# Designing a minibinder against an Rrf2 family regulator

The binder covers a largely helical surface on an Rrf2 family transcriptional regulator from Bacillales, together with neighbouring loops and the start of the target's chain. It is a 73-residue minibinder with four helices. Every structure and binding effect described here is a computed prediction, not a measurement.

Target sequence: MSSGNRNNQIGPPRFAIAIHSLVWLAQSEKLLTSSVIASKVNSHATFLRRVMAQLAAEGIVETKEGRDGGYGLKVPAAQLTLADVYQAVRPECLVCMETSECGEVVKQLDTALEEIMNETEKETLRLLKGYTLADFMKKIDFTSFEKECLG

Starting binder: GYSLEEVIEYFEFPFEGLPEEDIERIARRALERDPELVRRFIEYSRRFERGEVKSYKEIVRLARELRRRYYLN

This is the structural model for those sequences.
């Protein structure tokens, strides 16, 4: 598995992969399998399936029956904000300070930092609310799209 | 059993905030020392992918346990 995918992503890996995947779904008239999407976004299929599961749980993508499963966009691209996607795939904090090894002062420092990081995330979401998936797609030249989908 | 490569693949999502070598280290230690916990994590992850379970919280709980036990130890 290529470890380079994570190092080349803009923002959190799951967010970038989610956005790229949703663009492919929005451009496709057919449902796409996880394997097809994974190859297009240069991600391992296992990681992609988790991204899709989170998007499906929030009603952003739909899945259709079949052993391989197919994904399609459930929400119109003009109604889906980048903030909606970010929240759907937002990482849980596994490394947020389970920190009580050093007592009260460390707990206070961790609490203060958490408050600051929460405010940072609120600003990120506010800015992302200003863009729909359709807005994002307008910045992209899709004239080569069919050649890249032949895979 | 699961290969180390498979375990790393399943750990990449919950541990995406860690360096890849740290993810590999957790996977290697967990597979070596606690393969049953690894199996439970992967099986629950697959059930979530298939829509058979509704809560992602169990995946988070198992990931925290794996990190707690095998990241620094």
């Amino acid at each position: 598995m290529s470890s380079g995918n994570r190092n080349n992503q803009i923002g959190p890996p799951r967010f970038a992969i989610a956005i790229h995947s949703l663009v492919w779904l929005a451009q496709s008239e057919k449902l796409l399998t996880s394997s097809v999407i994974a190859s297009k976004v240069n991600s391992h299929a296992t990681f992609l399936r988790r991204v899709m599961a989170q998007l499906a749980a929030e009603g952003i993508v739909e899945t259709k029956e079949g052993r391989d499963g197919g994904y399609g966009l459930k929400v119109p691209a003009a109604q889906l904000t980048l903030a909606d996607v970010y929240q759907a795939v937002r990482p849980e904090c596994l490394v947020c300070m389970e920190t009580s090894e050093c007592g009260e002062v460390v707990k206070q420092l961790d609490t203060a930092l958490e408050e600051i990081m929460n405010e940072t995330e609120k600003e990120t979401l506010r800015l992302l609310k200003g863009y729909t998936l359709a807005d994002f797609m307008k910045k992209i030249d899709f004239t080569s799209f069919e050649k890249e989908c032949l895979g | 059993g699961y290969s180390l490569e498979e375990v790393i693949e399943y750990f990449e999502f919950p541990f995406e905030g860690l360096p890849e070598e740290d993810i590999e280290r957790i996977a290697r230690r967990a597979l070596e020392r606690d393969p049953e916990l690894v199996r439970r994590f992967i099986e629950y992850s697959r059930r979530f992918e298939r829509g058979e379970v509704k809560s992602y919280k169990e995946i988070v709980r198992l990931a925290r346990e794996l990190r707690r036990r095998y990241y620094l130890n």

Edits always refer to the binder. Each variant is made from and compared with the current lead, the best design so far, which at first is the starting binder.

## F13→L, P14→I and E49→S

Q: What happens when helix 1, the following loop and helix 3 change together?

A: Computed binding goes down sharply, and the variant has no reliable pose. In the current lead, binder F13 nestles among target R14, F47, R50, V51 and Q54, binder P14 only grazes the target, and binder E49 forms salt bridges with target R49 and R50. Losing the ring or the charge could be costly, but the effects cannot be separated.

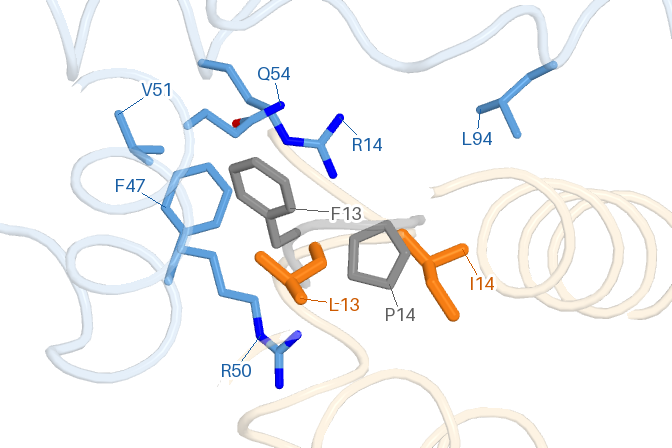
F13→L and P14→I near target R14, F47, R50 and L94, with old side chains gray, new ones orange and target residues blue. The close-ups each come from a single predicted structure, whose polar contacts are dashed; the text follows the consensus of the predictions, so the two can differ.

## L18→A, I23→W and R67→I

Q: How does the binder fare with edits in the first loop, helix 2 and helix 4?

A: It is a poorer predicted binder, and its placement is uncertain. In the current lead, the backbone of binder L18 hydrogen-bonds to target R6, which binder I23 just brushes, while binder R67 lies against target L94 and V95. Isoleucine may lack arginine's reach, though either other edit could also matter.

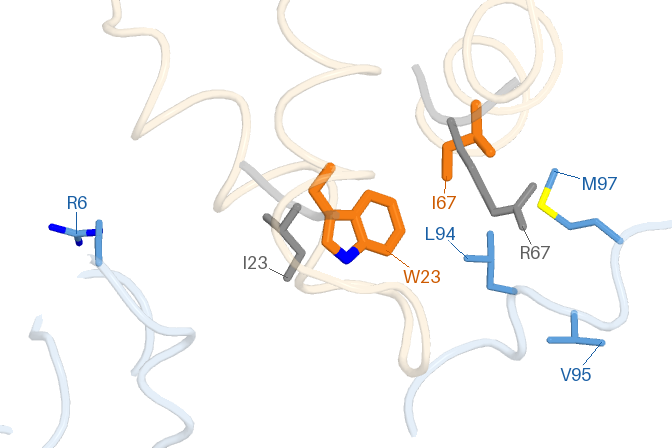
R67→I and I23→W with target R6, L94, V95 and M97.

## Y10→W, E12→P and E49→L

Q: What follows from two edits in helix 1 and one in helix 3?

A: The modelled interface deteriorates badly, leaving no dependable pose. Binder Y10 normally rests on target T46 and R50, and binder E12 hardly reaches the target. Proline may distort helix 1, and leucine at binder position 49 cannot pair with the target's arginines.

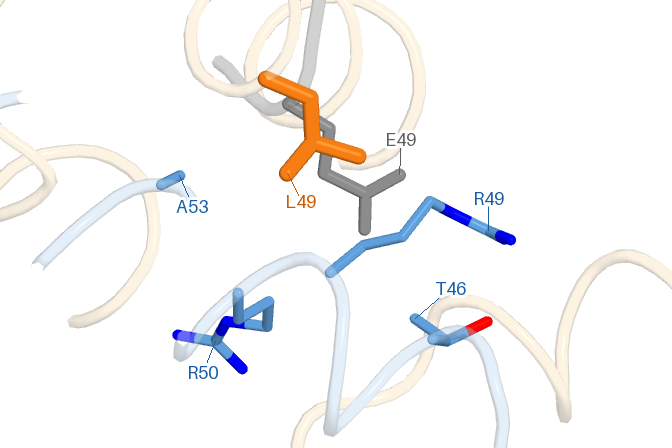
E49→L beside target T46, R49, R50 and A53.

## E12→L, P14→W and Y56→D

Q: What is the effect of editing helix 1, the first loop and helix 4?

A: This variant is expected to be a weaker binder, and it cannot be placed with confidence. Binder E12 and P14 have only glancing contacts in the current lead, while binder Y56 leans on target E92. Aspartate there might repel that glutamate, or tryptophan might crowd the loop.

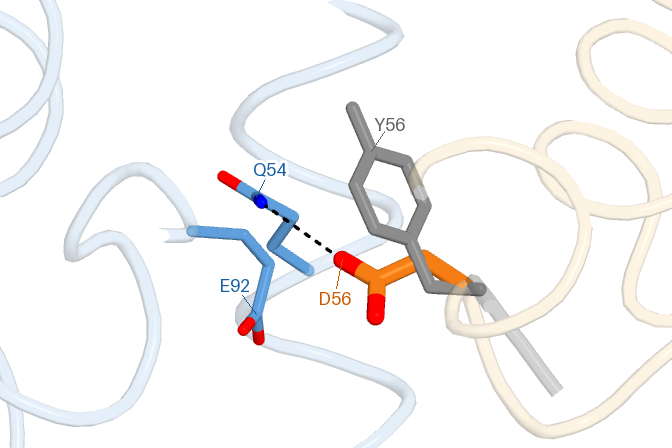
Y56→D near target Q54 and E92.

## F13→S, G17→E and R67→V

Q: How do two smaller side chains and an added acid in the first loop perform?

A: The combination is predicted to be harmful, with no trustworthy pose. Serine cannot fill the space of binder F13, and valine is much shorter than binder R67 beside target L94 and V95. Binder G17 scarcely meets target R6, but its flexibility may serve the loop.

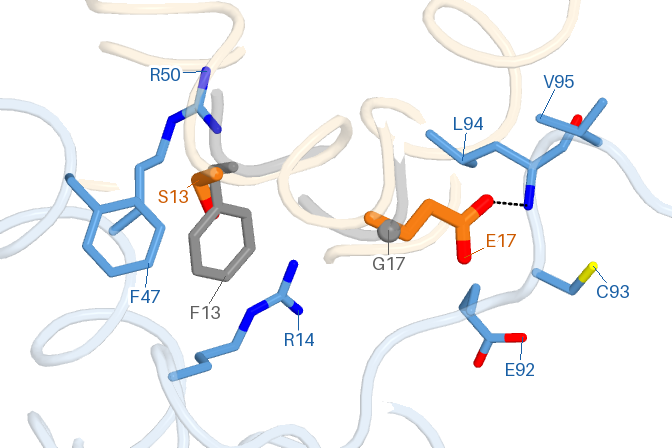
F13→S and G17→E with target R14, F47, R50 and L94.

## E12→L

Q: What does this helix 1 edit do alone?

A: The modelled interface improves, and the variant becomes the current lead. Binder E12 only skims target M1 and F47, whereas leucine settles against target H44. Binder F48 also gains contact with target R50 and A57. A nonpolar side chain probably suits this aromatic edge. The earlier setback that included E12→L therefore seems to come from P14→W, Y56→D or the combination.

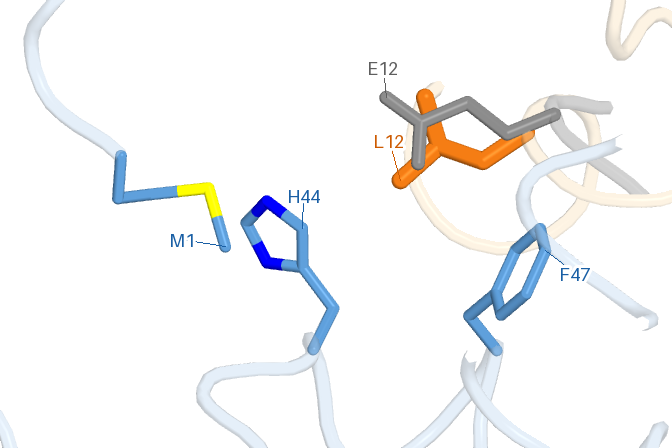
E12→L among target M1, H44 and F47.

## E16→V and R50→V

Q: What comes of placing valines in the first loop and helix 3?

A: Computed binding falls steeply, and no convincing pose emerges. In the current lead, binder E16 lies against target P13 and R14, with both a salt bridge to R14 and a hydrogen bond to its backbone. Valine's side chain can make neither. The binder's own R50 has no lasting target contact, so E16→V is the likelier cause, although it is not tested alone.

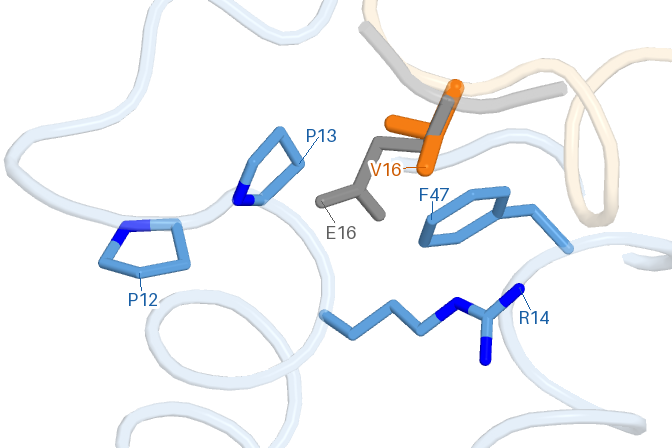
E16→V beside target P12, P13, R14 and F47.

## F48→L

Q: How does leucine compare with phenylalanine in helix 3?

A: The edit is predicted to be harmless but brings no gain, so the current lead stays. Binder F48 covers target R50, A53, Q54 and A57, while leucine only brushes R50 and A53. Binder E9 loses contact with target T46, but binder Y56 gains hydrogen bonds to the backbone of target A53 and Q54, which may compensate.

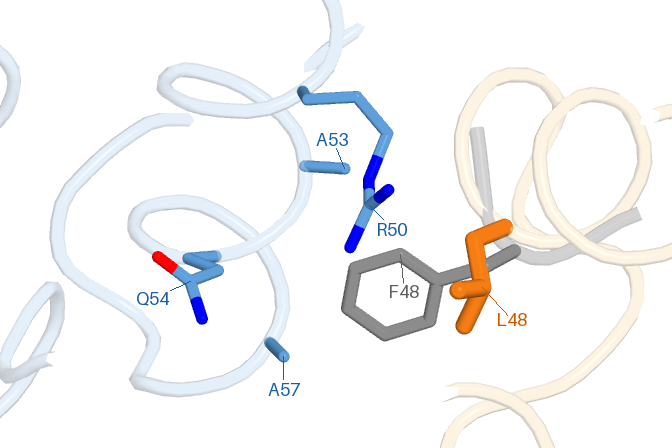
F48→L facing target R50, A53, Q54 and A57.

## R67→V

Q: What does this helix 4 edit do by itself?

A: The result is a much poorer predicted binder. Valine still touches target L94 but no longer reaches V95. Binder F48 also loses target R50 and A57, while binder Y10 gains target R50. These shifts suggest that the long arginine helps seat the whole binder, and its removal may have contributed to both earlier setbacks involving this position.

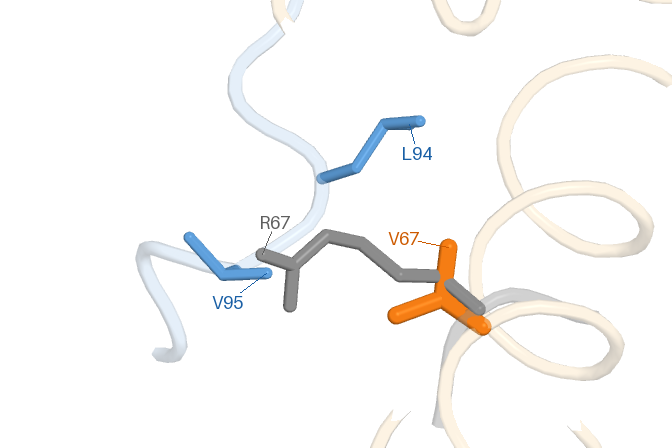
R67→V next to target L94 and V95.

## E9→L, E20→D and Y56→E

Q: What happens with one edit each in helices 1, 2 and 4?

A: Computed binding goes up, and all three edits enter the current lead. Binder L9 gives up glutamate's hydrogen bond to target T46 but lies against both T46 and H44. Binder D20 hydrogen-bonds to target S3 and forms a salt bridge with target R6, where E20 has no stable contact. Binder Y56 rests on target Q54 and E92, whereas E56 hydrogen-bonds to Q54 and pairs with target R50.

Acids facing arginines and a leucine beside histidine all make chemical sense, but no single edit can take the credit.

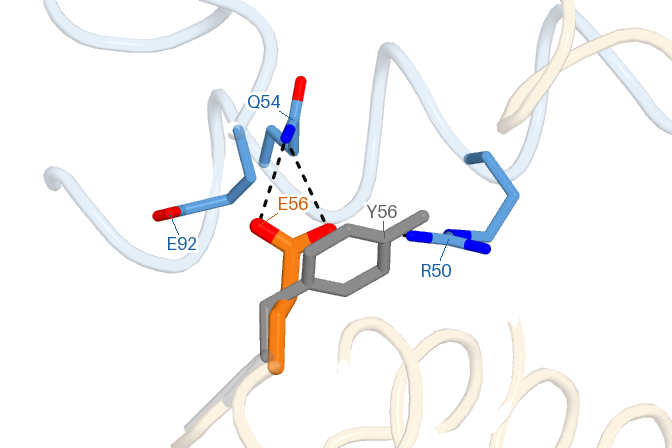
Y56→E among target R50, Q54 and E92.

## F13→Y and R64→A

Q: What results from adding a hydroxyl in helix 1 and trimming a side chain in helix 4?

A: This variant is expected to be a stronger binder and takes over as the current lead. Binder Y13 keeps phenylalanine's packing and backbone hydrogen bond to target R14, and adds another hydrogen bond to R14. Binder A64 touches target M97, replacing arginine's contacts with target L94 and the C93 backbone.

Some packing disappears elsewhere, including binder R67 on target V95, so that contact alone is unlikely to explain the value of R67. The added hydrogen bond may help, but the two edits are not separated.

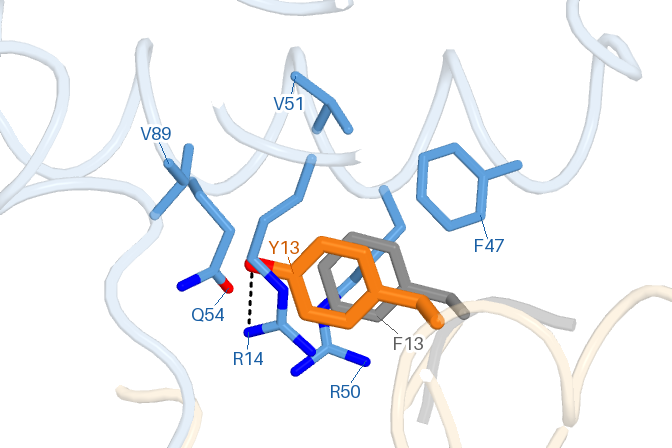
F13→Y with target R14, F47, R50, V51 and Q54.

## E16→D, E24→T and E56→W

Q: How does the binder respond when three glutamates are replaced?

A: The modelled interface deteriorates severely. Binder D16 keeps the salt bridge to target R14 but loses the hydrogen bond to its backbone, perhaps because aspartate is shorter. Binder W56 lies on target Q54 without glutamate's hydrogen bond to it or salt bridge to target R50. Binder T24 gives up only a faint touch on target M1, making the other edits the likelier causes.

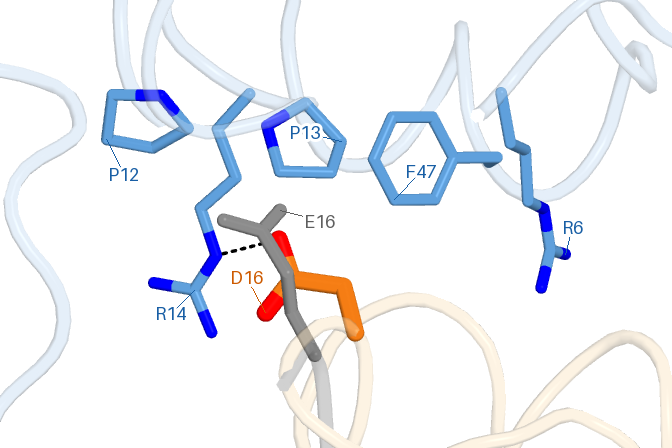
E16→D near target R6, P13, R14 and F47.

## D20→N, E49→D and A64→V

Q: What do modest substitutions in helices 2, 3 and 4 do?

A: Together they are predicted to be harmful. Neutral binder N20 loses aspartate's hold on target S2, S3 and R6. Shortening binder E49 moves its salt bridge from target R49 to R50. Binder E56 and I59 lose their interactions with target R50, while binder S45 gains a hydrogen bond to it. Binder V64 adds target L94 to the M97 contact. The disrupted charge pairs plausibly outweigh these additions.

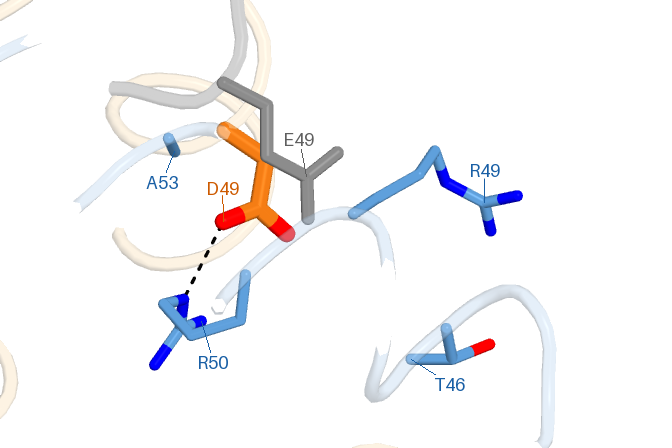
E49→D beside target T46, R49, R50 and A53.

## L9→F, Y10→N and E16→P

Q: What happens when neighbours in helix 1 change along with the first loop?

A: Computed binding drops a long way, and the binder's position becomes uncertain. In the current lead, binder L9 and Y10 cover target T46, with L9 also on H44. Both edits reshape that patch, while proline at binder position 16 removes the acid that holds target R14. Any of these could contribute.

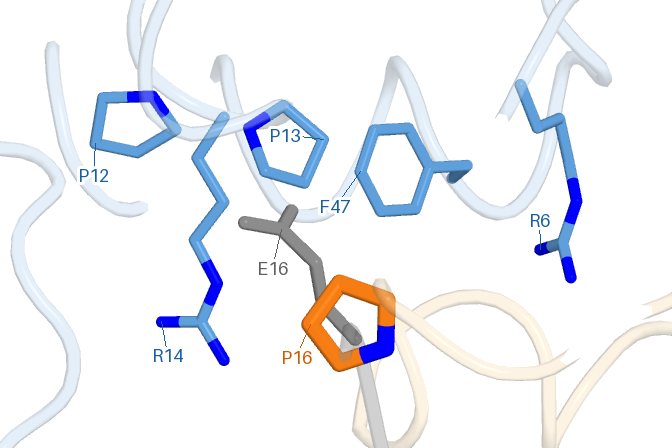
E16→P near target P12, P13, R14 and F47.

## E16→M, R50→K and R68→N

Q: How does methionine in the first loop fare alongside edits in helices 3 and 4?

A: The variant is expected to be a far weaker binder. Binder M16 lies against target P13, R14 and F47 but lacks glutamate's salt bridge and hydrogen bond. Binder F15 and A63 lose target L94, and binder Y13 loses target Q54. Binder positions 50 and 68 only graze target E65 and E98, respectively, before and after. This suggests that nonpolar packing cannot replace the polar contacts of binder E16.

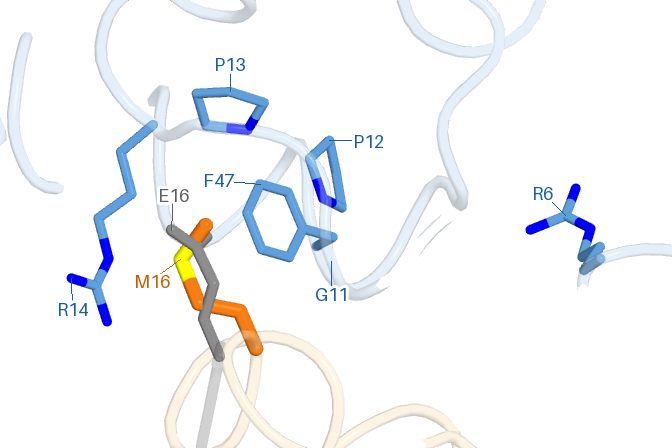
E16→M with target P13, R14 and F47.

## A64→S

Q: What difference does a hydroxyl make at this helix 4 position?

A: Computed binding is essentially unchanged, and the current lead keeps alanine. Both side chains touch target M97, so this spot appears to accept a small residue, polar or not.

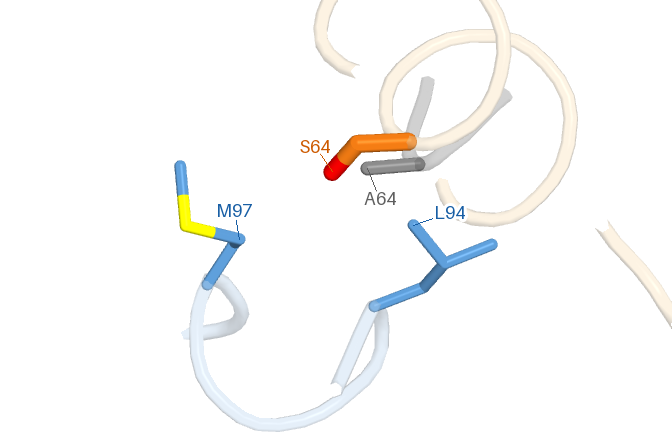
A64→S beside target L94 and M97.

## I8→V, P14→K and L18→M

Q: What follows from one edit in helix 1 and two in the first loop?

A: The modelled interface deteriorates greatly, so the current lead stands. Where binder P14 makes only light contact, lysine forms a salt bridge with target E92 but also brings positive charge close to target R14 and R50. Binder Y13 loses its added hydrogen bond to target R14, and binder L12 and F48 lose some packing. Binder positions 8 and 18 contact the target little or not at all, before or after. Repulsion or the loss of proline's rigidity may be responsible.

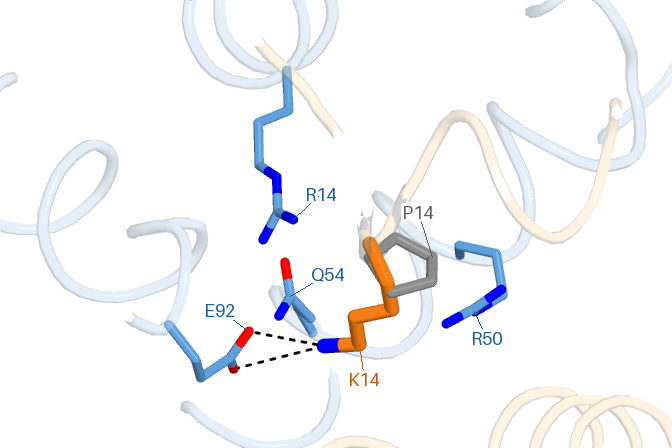
P14→K among target R14, R50, Q54 and E92.

## The final design

The best design overall carries E9→L, E12→L, F13→Y, E20→D, Y56→E and R64→A. It is a much better predicted binder than the start, and its interface is modelled with confidence.

Final binder: GYSLEEVILYFLYPFEGLPDEDIERIARRALERDPELVRRFIEYSRRFERGEVKSEKEIVRLAAELRRRYYLN

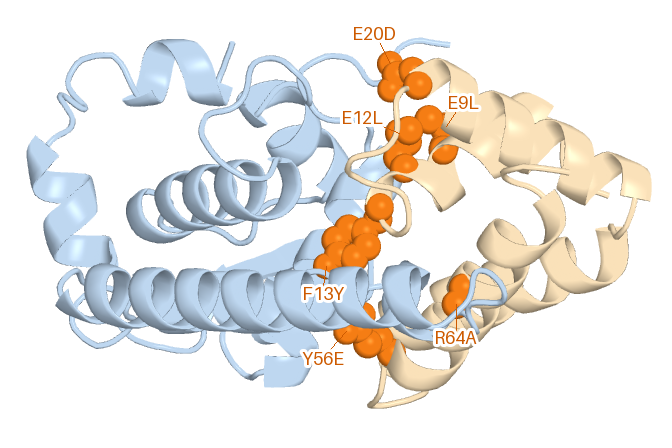
The whole final complex, with the target pale blue, the binder pale orange and side chains that differ from the start as orange spheres.

## What this target wants from a binder

The predictions favor an aromatic residue at binder position 13, lying among target R14, F47, R50, V51 and Q54, with tyrosine in the best design. Beside it, binder L9, Y10 and L12 cover target H44, T46 and F47. Only the leucine at position 12 is shown to help on its own.

They also favor acids facing the target's arginines: binder E16 at R14, D20 at R6, E49 at R49 and E56 at R50. Length seems to matter as well as charge, although these positions are only edited in combinations.

Around target L94, M97 and E98, the models favor keeping binder R67, which in the final design lies on L94 and forms a salt bridge with E98. Binder position 64 accepts alanine or serine, and position 48 accepts phenylalanine or leucine.

The clearest single edit to avoid is R67→V. The combined variants also argue against replacing binder E16 or E49, removing the ring at position 13, or exchanging binder P14, particularly for a positive residue close to the target's arginines.